Our starting design was a nanobody, modelled against a PIN domain-containing protein from Sulfolobaceae.

The target: MDNLLKFSGFNISSSGSTVDTLILLYPKLINLACLYIFNMFAVISPSAFGKLKEILGSNKNYKFVITTLGVSFAIKSGIDIDSALDRGVIVRAFSHKPPKVGNLPQYESEAIMVAFELNALLIAEDKDVINKAKELGVNAIPIEELLASS

The starting nanobody: QVQLQESGGGLVQAGGSLRLSCAASGRTFRRYLMGWFRQAPGKEREFVAAVNLFDDKTYYADSVKGRFTISRDNAKNTVFLQMNSLKPEDTAVYYCAGTRRYVDYFYEENFDYWGKGTQVTVSS

A model of the two together, with the target as the first chain:
Amino acid sequence: MDNLLKFSGFNISSSGSTVDTLILLYPKLINLACLYIFNMFAVISPSAFGKLKEILGSNKNYKFVITTLGVSFAIKSGIDIDSALDRGVIVRAFSHKPPKVGNLPQYESEAIMVAFELNALLIAEDKDVINKAKELGVNAIPIEELLASS
Amino acid sequence: QVQLQESGGGLVQAGGSLRLSCAASGRTFRRYLMGWFRQAPGKEREFVAAVNLFDDKTYYADSVKGRFTISRDNAKNTVFLQMNSLKPEDTAVYYCAGTRRYVDYFYEENFDYWGKGTQVTVSS
Repeated sequence: MDNLLKFSGFNISSSGSTVDTLILLYPKLINLACLYIFNMFAVISPSAFGKLKEILGSNKNYKFVITTLGVSFAIKSGIDIDSALDRGVIVRAFSHKPPKVGNLPQYESEAIMVAFELNALLIAEDKDVINKAKELGVNAIPIEELLASS
Repeated sequence: QVQLQESGGGLVQAGGSLRLSCAASGRTFRRYLMGWFRQAPGKEREFVAAVNLFDDKTYYADSVKGRFTISRDNAKNTVFLQMNSLKPEDTAVYYCAGTRRYVDYFYEENFDYWGKGTQVTVSS
């Protein structure tokens, strides 16, 4: 069972603190956990599909998301997407217009736009994808940073 | 918190030019559109120009099209409004504004971030 939200990654160093300190931290921890769960969708960019197994096994607190153009990309590229779908990965499309972000391919643009729309973490390997996402205020990280935190 | 700070306003003669700047402070914040509104005395605040930060497409109110140019500098989180061929009708307080989510229309209620405004006065 992966209950990362319950304490250890947060590490409340209340070190001999009174019950009052724990009571004050507990409501904040509950609010942070709610925001963390609600705000911590993780969109997997197609650039990271080569390591889907590692991503899906790393941190169960995320609701992992791939995009419809990402699924099309995976099929066209011979990447096994079926095992991710079996693990409950959510499939989303950007719902407002054809995805376009700078000069990126549409399948990468959709990943950024869905992450933006969901207020989600973006997991990617392509530096241009990561950099462009960060310019737009999307929290984007490479796979190795995700795995280092688990 | 996101803070938008306008600069570059002032007094200018008709036919002249001004360049407004809008600096965004704060480490990182979600931005879809950044742009400018203006409010003349006794009038409602109206849209002037915007740039879509995803694809760099620009949008202009008909009253300023061809005279004003919106641009941005990603490295400094700064948006600019180059205002040429200024007319007395351009006299207003100019506000920098931004959206934190996707929006289809340039109504002021769709913008989440606002600066305090900078006065532009165009004398004849």

All structures and outcomes here are computational predictions, not measurements, so experiments might show different effects on binding. Numbering runs sequentially along each chain, without an antibody scheme.

The nanobody touched the target with all three loops. In CDR1, Arg30 and Tyr32 lay against target Phe116, while Arg31 hydrogen-bonded to the backbone of Glu135 and Leu136. In CDR2, Phe54 met a hydrophobic patch of target Val101, Met113, Phe116 and Leu136. In CDR3, Tyr102 rested on target Phe94 and His96.

Each round changed the best design so far, which we'll call the template. The changed residues were always the nanobody's, and their partners the target's.

## Round 1: Tyr32 and Leu53

We began with isoleucine in place of both Tyr32, which rested on Phe116, and Leu53, which grazed Leu136. The pair was expected to help, and became the template.

Ile32 reached Met113 as well as Phe116, and Ile53 settled against Leu136. The pose shifted: Phe54 gained Pro99, Ser109 and Ile112 but lost Phe116 and a backbone hydrogen bond to Gly102. Compact, branched side chains probably suited this greasy surface, though neither earned individual credit.

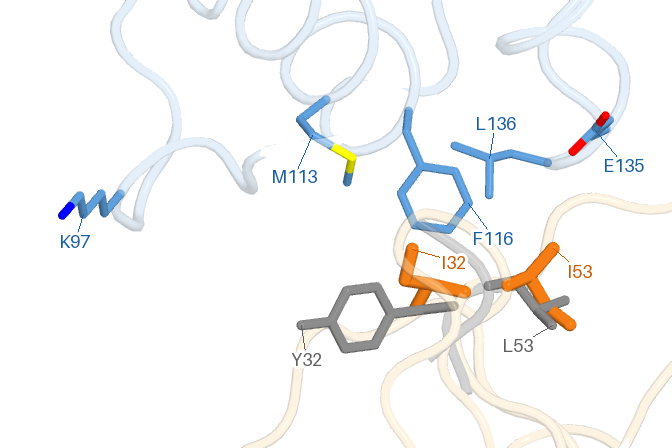
Isoleucines in place of Tyr32 and Leu53 near Met113, Phe116 and Leu136, with old side chains gray, new ones orange and target residues blue. Each close-up shows one of several predicted models, with close polar atoms joined by dashes; the text goes by what most predictions agree on, which may be fewer bonds.

## Round 2: Arg100

Next came lysine in place of Arg100, which only brushed Phe116. This was a better predicted binder, and was carried forward.

Lysine kept the positive charge and the glancing contact, while Tyr102 gained Met113. Perhaps the slimmer side chain let CDR3 settle closer.

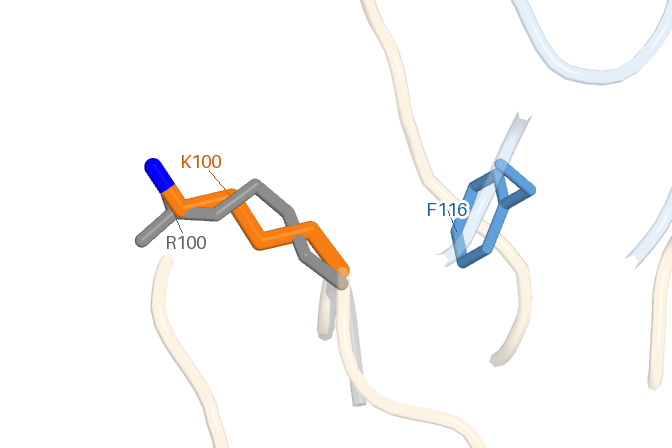
Lysine in place of Arg100, beside target Phe116.

## Round 3: Ile32, Ile53 and Phe54

This round put leucine in place of Ile32, valine in place of Ile53 and leucine in place of Phe54, residues that together covered the patch around Met113 and Leu136. It scored far below the template.

The pose moved. Val53 gained Glu135 and a hydrogen bond to Lys132, but Leu32 and Tyr102 lost Met113, and Leu54 covered less than the ring had. Thinner hydrophobic packing may have outweighed the gains.

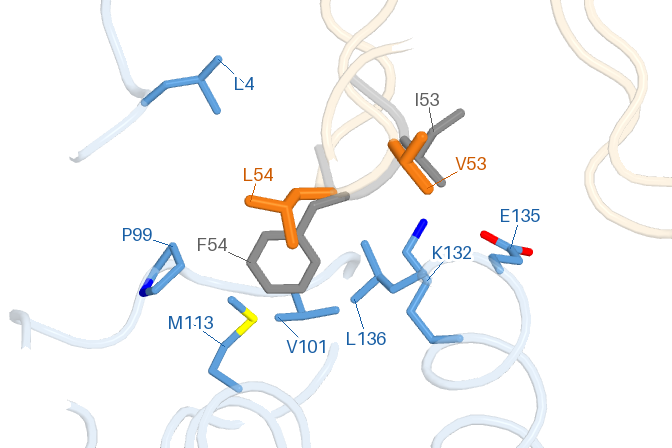
Leucine in place of Phe54 and valine in place of Ile53 near Met113, Lys132 and Leu136, with the old binder laid onto the new pose.

## Round 4: Arg30 and Tyr102

Arg30 lay along Phe116 and Asn119, hydrogen-bonding to the Phe116 backbone, and Tyr102 touched Phe94, His96 and Met113. Asparagine in place of Arg30, with proline in place of Tyr102, was expected to hurt badly.

No reliable pose emerged. Plausibly, asparagine lacked arginine's reach and proline lacked the ring's broad face.

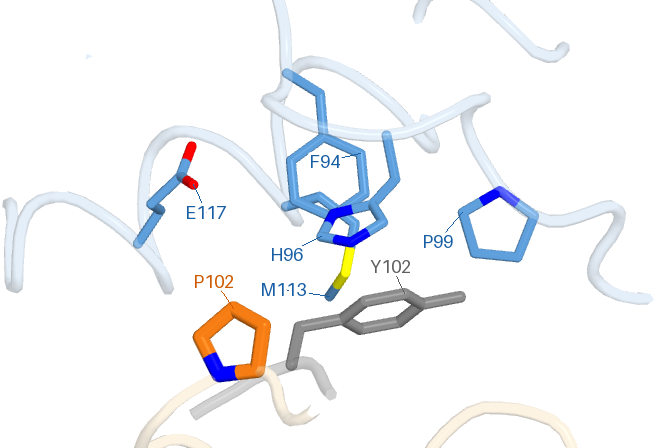
Proline in place of Tyr102 near Phe94, His96 and Met113, laid onto the template's pose.

## Round 5: Arg30, Asp55 and Tyr102

The same two contact points changed again, with glutamine in place of Arg30 and asparagine in place of Tyr102, alongside serine in place of Asp55, which touched Pro99. The result was a much poorer predicted binder.

Its placement was uncertain. Shortening three contacting side chains may have removed too much surface.

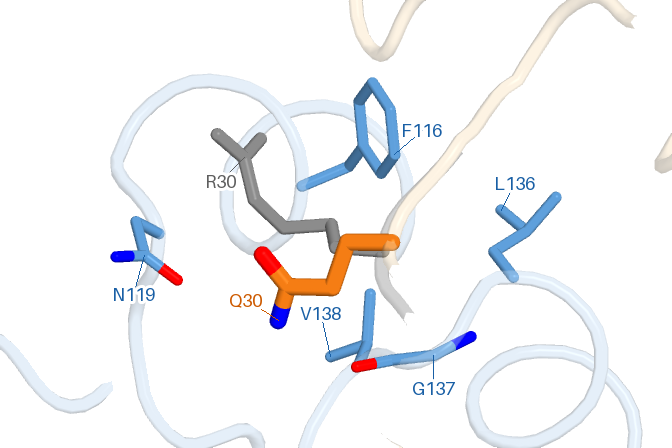
Glutamine in place of Arg30 near Phe116 and Asn119, laid onto the template's pose.

## Round 6: Ile32, Phe54 and Lys100

Here we had leucine in place of Ile32, tryptophan in place of Phe54 and tyrosine in place of Lys100. The first two positions shared Met113, and the third skimmed Phe116. This variant scored well below the template.

The model could not place it confidently. The larger rings may have crowded the interface.

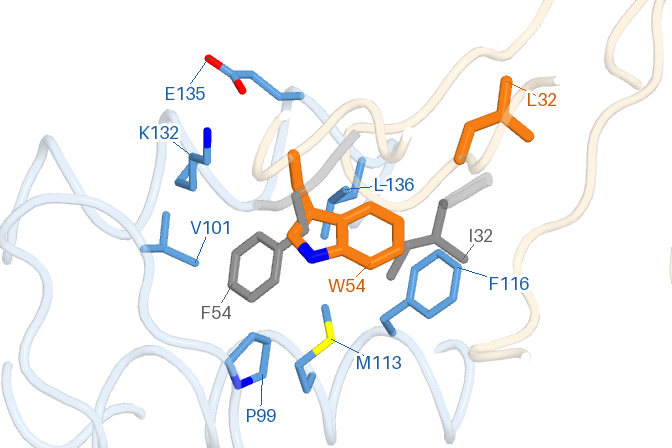
Tryptophan in place of Phe54 and leucine in place of Ile32 near Met113, Phe116 and Leu136, laid onto the template's pose.

## Round 7: Phe29 and Phe54

Phe29 barely reached Leu136 and Gly137, whereas Phe54 sat deep in the hydrophobic patch. Tyrosine in place of Phe29 and tryptophan in place of Phe54 made a far poorer predicted binder.

Again no dependable pose appeared. Tryptophan's bulk was a suspect for the second time, though it was never tested alone.

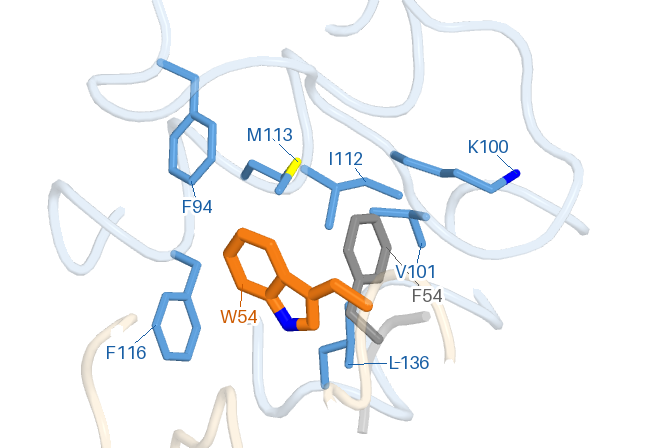
Tryptophan in place of Phe54, among target Val101, Ile112, Met113 and Leu136.

## Round 8: Tyr105

Now consider glutamate in place of Tyr105, a CDR3 residue with no steady partner. The change was expected to hurt greatly.

The pose became uncertain, which the contacts did not explain. The ring may have supported the loop's shape.

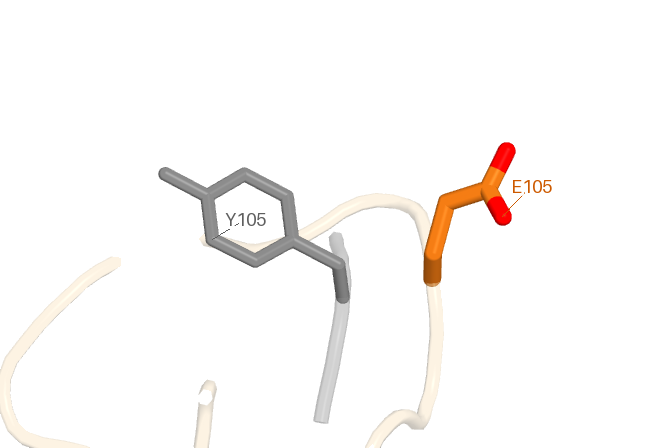
Glutamate in place of Tyr105, with no target residue close enough to draw.

## Round 9: Phe29, Arg31 and Ile53

Lysine went in place of both Phe29, which skirted Leu136, and Arg31, which bonded to the Glu135 and Leu136 backbone. Methionine went in place of Ile53, also against Leu136. Together they scored far below the template.

No convincing complex formed. Lysine offers fewer hydrogen-bonding options than arginine, and a charge at position 29 might have unsettled CDR1.

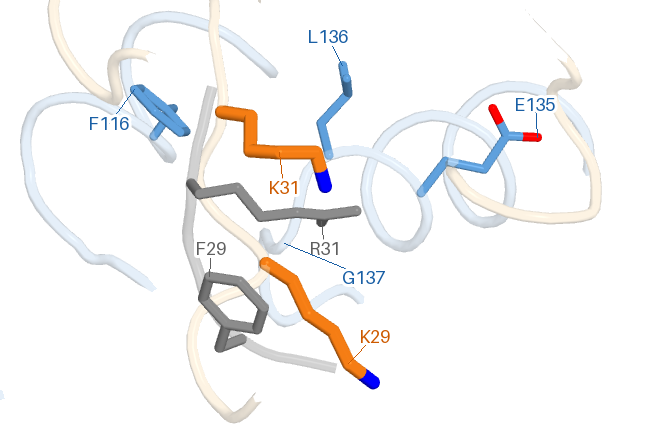
Lysines in place of Arg31 and Phe29, near target Glu135, Leu136 and Gly137.

## Round 10: Arg27, Phe54 and Val103

This round combined methionine in place of Phe54, within the hydrophobic patch, with threonine in place of Arg27 and isoleucine in place of Val103, both without steady partners. It scored above the template and replaced it.

Met54 touched fewer residues, but kept Pro99, Met113 and Leu136 and restored the backbone bond to Gly102. Thr28 gained Gly137, Ile53 gained Glu135 and Lys100 closed on Phe116, while Tyr102 lost Met113. Flexible methionine may have eased the fit, although Thr27 and Ile103, still out of contact, could have contributed.

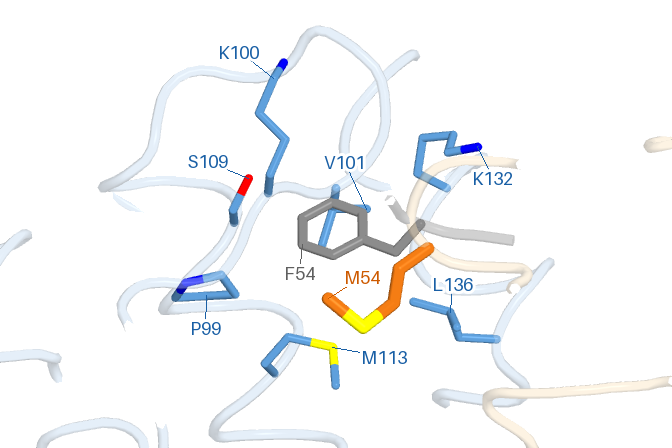
Methionine in place of Phe54, near target Pro99, Met113 and Leu136.

## Round 11: Ile32, Ile53 and Asp56

Ile32 lay on Met113 and Phe116, Ile53 on Glu135 and Leu136, and Asp56 just reached Lys132. With phenylalanine in place of Ile32, leucine in place of Ile53 and valine in place of Asp56, we got a much poorer predicted binder.

Its position was unresolved. Reshaped packing or the loss of a negative charge near Lys132 could have been responsible.

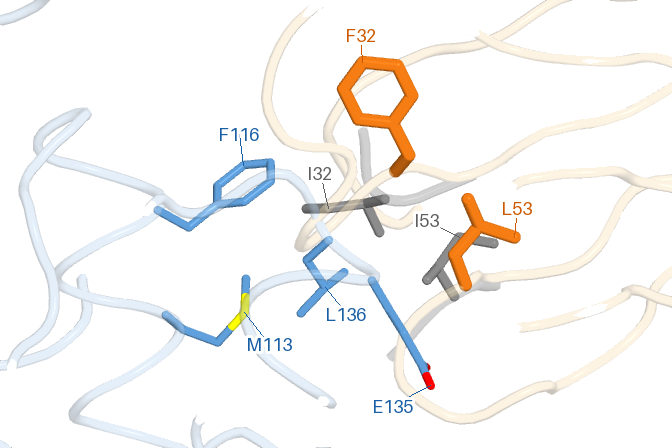
Leucine in place of Ile53 and phenylalanine in place of Ile32 near Met113, Phe116 and Leu136, laid onto the template's pose.

## Round 12: Arg30

Then came serine in place of Arg30, which now hydrogen-bonded to both Asn119 and the Phe116 backbone. It scored far below the template.

This change alone left no trustworthy pose. Serine was presumably too short to pack and bond as arginine had, consistent with the asparagine and glutamine rounds.

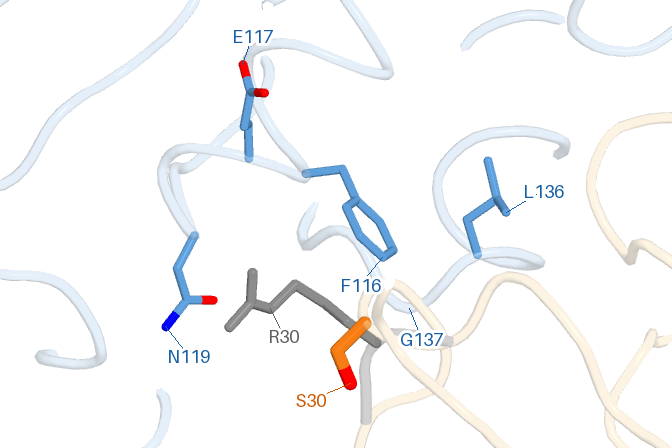
Serine in place of Arg30 near Phe116 and Asn119, laid onto the template's pose.

## Round 13: Arg31

Next door, we saw tyrosine in place of Arg31, the partner of the Glu135 and Leu136 backbone. This was expected to hurt severely.

The model found no settled arrangement. Backbone carbonyls at a helix end welcome a positive hydrogen-bond donor, a role a neutral ring probably filled poorly.

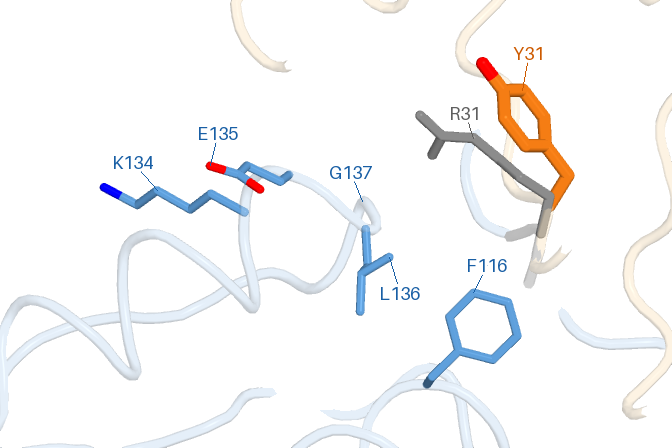
Tyrosine in place of Arg31, near target Glu135 and Leu136.

## Round 14: Ile32, Met54 and Tyr102

Two starting residues returned, tyrosine in place of Ile32 and phenylalanine in place of Met54, both at Met113. With them came proline in place of Tyr102, which touched Phe94 and His96. The combination was a far poorer predicted binder.

The rings reached more partners, proline kept tyrosine's, and Asp104 bonded to His96. But the pose shifted, costing Arg30 its bond to Asn119 and Arg31 both its bonds. Extra packing apparently could not compensate.

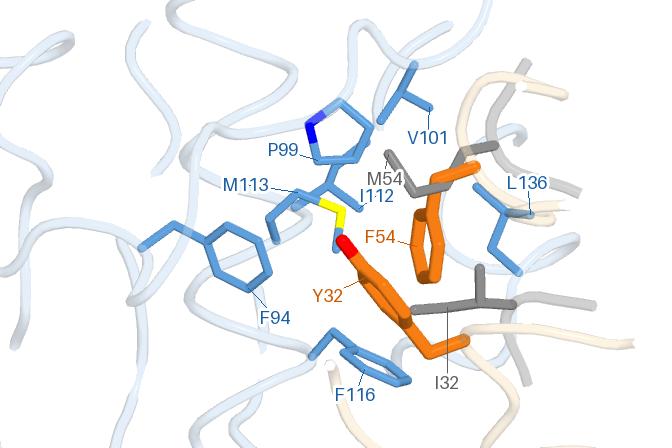
Phenylalanine in place of Met54 and tyrosine in place of Ile32, near target Phe94, Met113 and Phe116.

## Round 15: Thr27 and Arg31

Glycine in place of Thr27, which had no steady contact, accompanied asparagine in place of Arg31, at the Glu135 and Leu136 backbone. The pair scored below the template.

Asn31 kept the backbone-to-backbone bond with Leu136 but lost the side-chain bond to Glu135. That likely mattered, though glycine may also have loosened the loop.

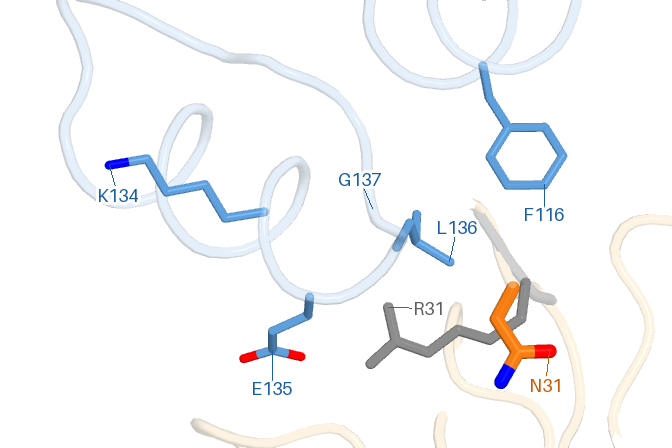
Asparagine in place of Arg31, near target Glu135 and Leu136.

## Round 16: Arg31

With tryptophan in place of Arg31, the same backbone site faced a change on its own. It was expected to hurt heavily.

No credible pose remained. Like every other replacement here, tryptophan lacked the guanidinium group that seemed to suit Glu135's backbone.

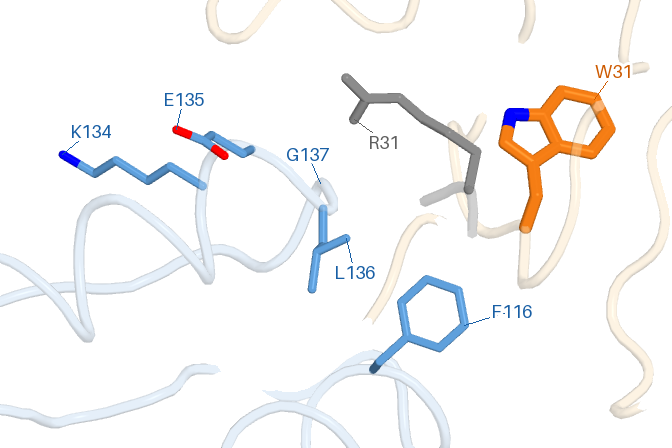
Tryptophan in place of Arg31, near target Glu135, Leu136 and Gly137.

## The best design and its lessons

The round 10 template was the best overall, a far better predicted binder than the start, with a confidently modelled interface. It carried Thr27, Ile32, Ile53, Met54, Lys100 and Ile103.

Its sequence: QVQLQESGGGLVQAGGSLRLSCAASGTTFRRILMGWFRQAPGKEREFVAAVNIMDDKTYYADSVKGRFTISRDNAKNTVFLQMNSLKPEDTAVYYCAGTKRYIDYFYEENFDYWGKGTQVTVSS

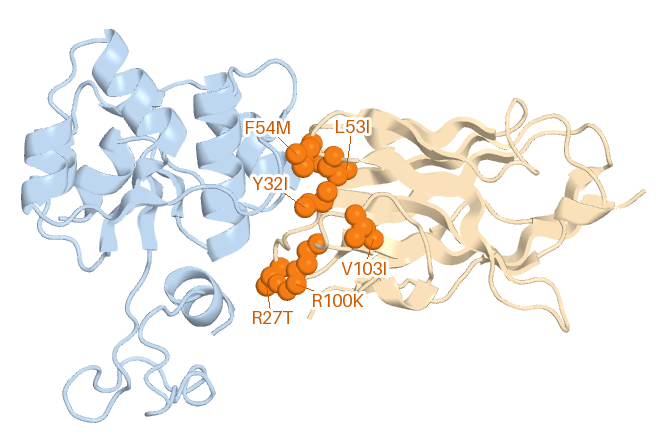
The final complex, with the target pale blue, the binder pale orange and side chains that differ from the start as orange spheres.

So what did this target want? The predictions favored arginines at nanobody positions 30 and 31, the first bonding to target Phe116 and Asn119, the second to the Glu135 backbone. They favored medium-sized hydrophobic residues over target Pro99, Met113, Phe116 and Leu136: isoleucines at 32 and 53 and methionine at 54, though these were only tested in combinations. In CDR3, they preferred lysine to arginine at 100, and the best design kept Tyr102 on target Phe94 and His96.

They argued against shortening Arg30, putting rings at 31, or swapping Tyr105 for glutamate despite its lack of contacts. More tentatively, they discouraged tryptophan at 54 and any added packing that cost the two arginines their hydrogen bonds.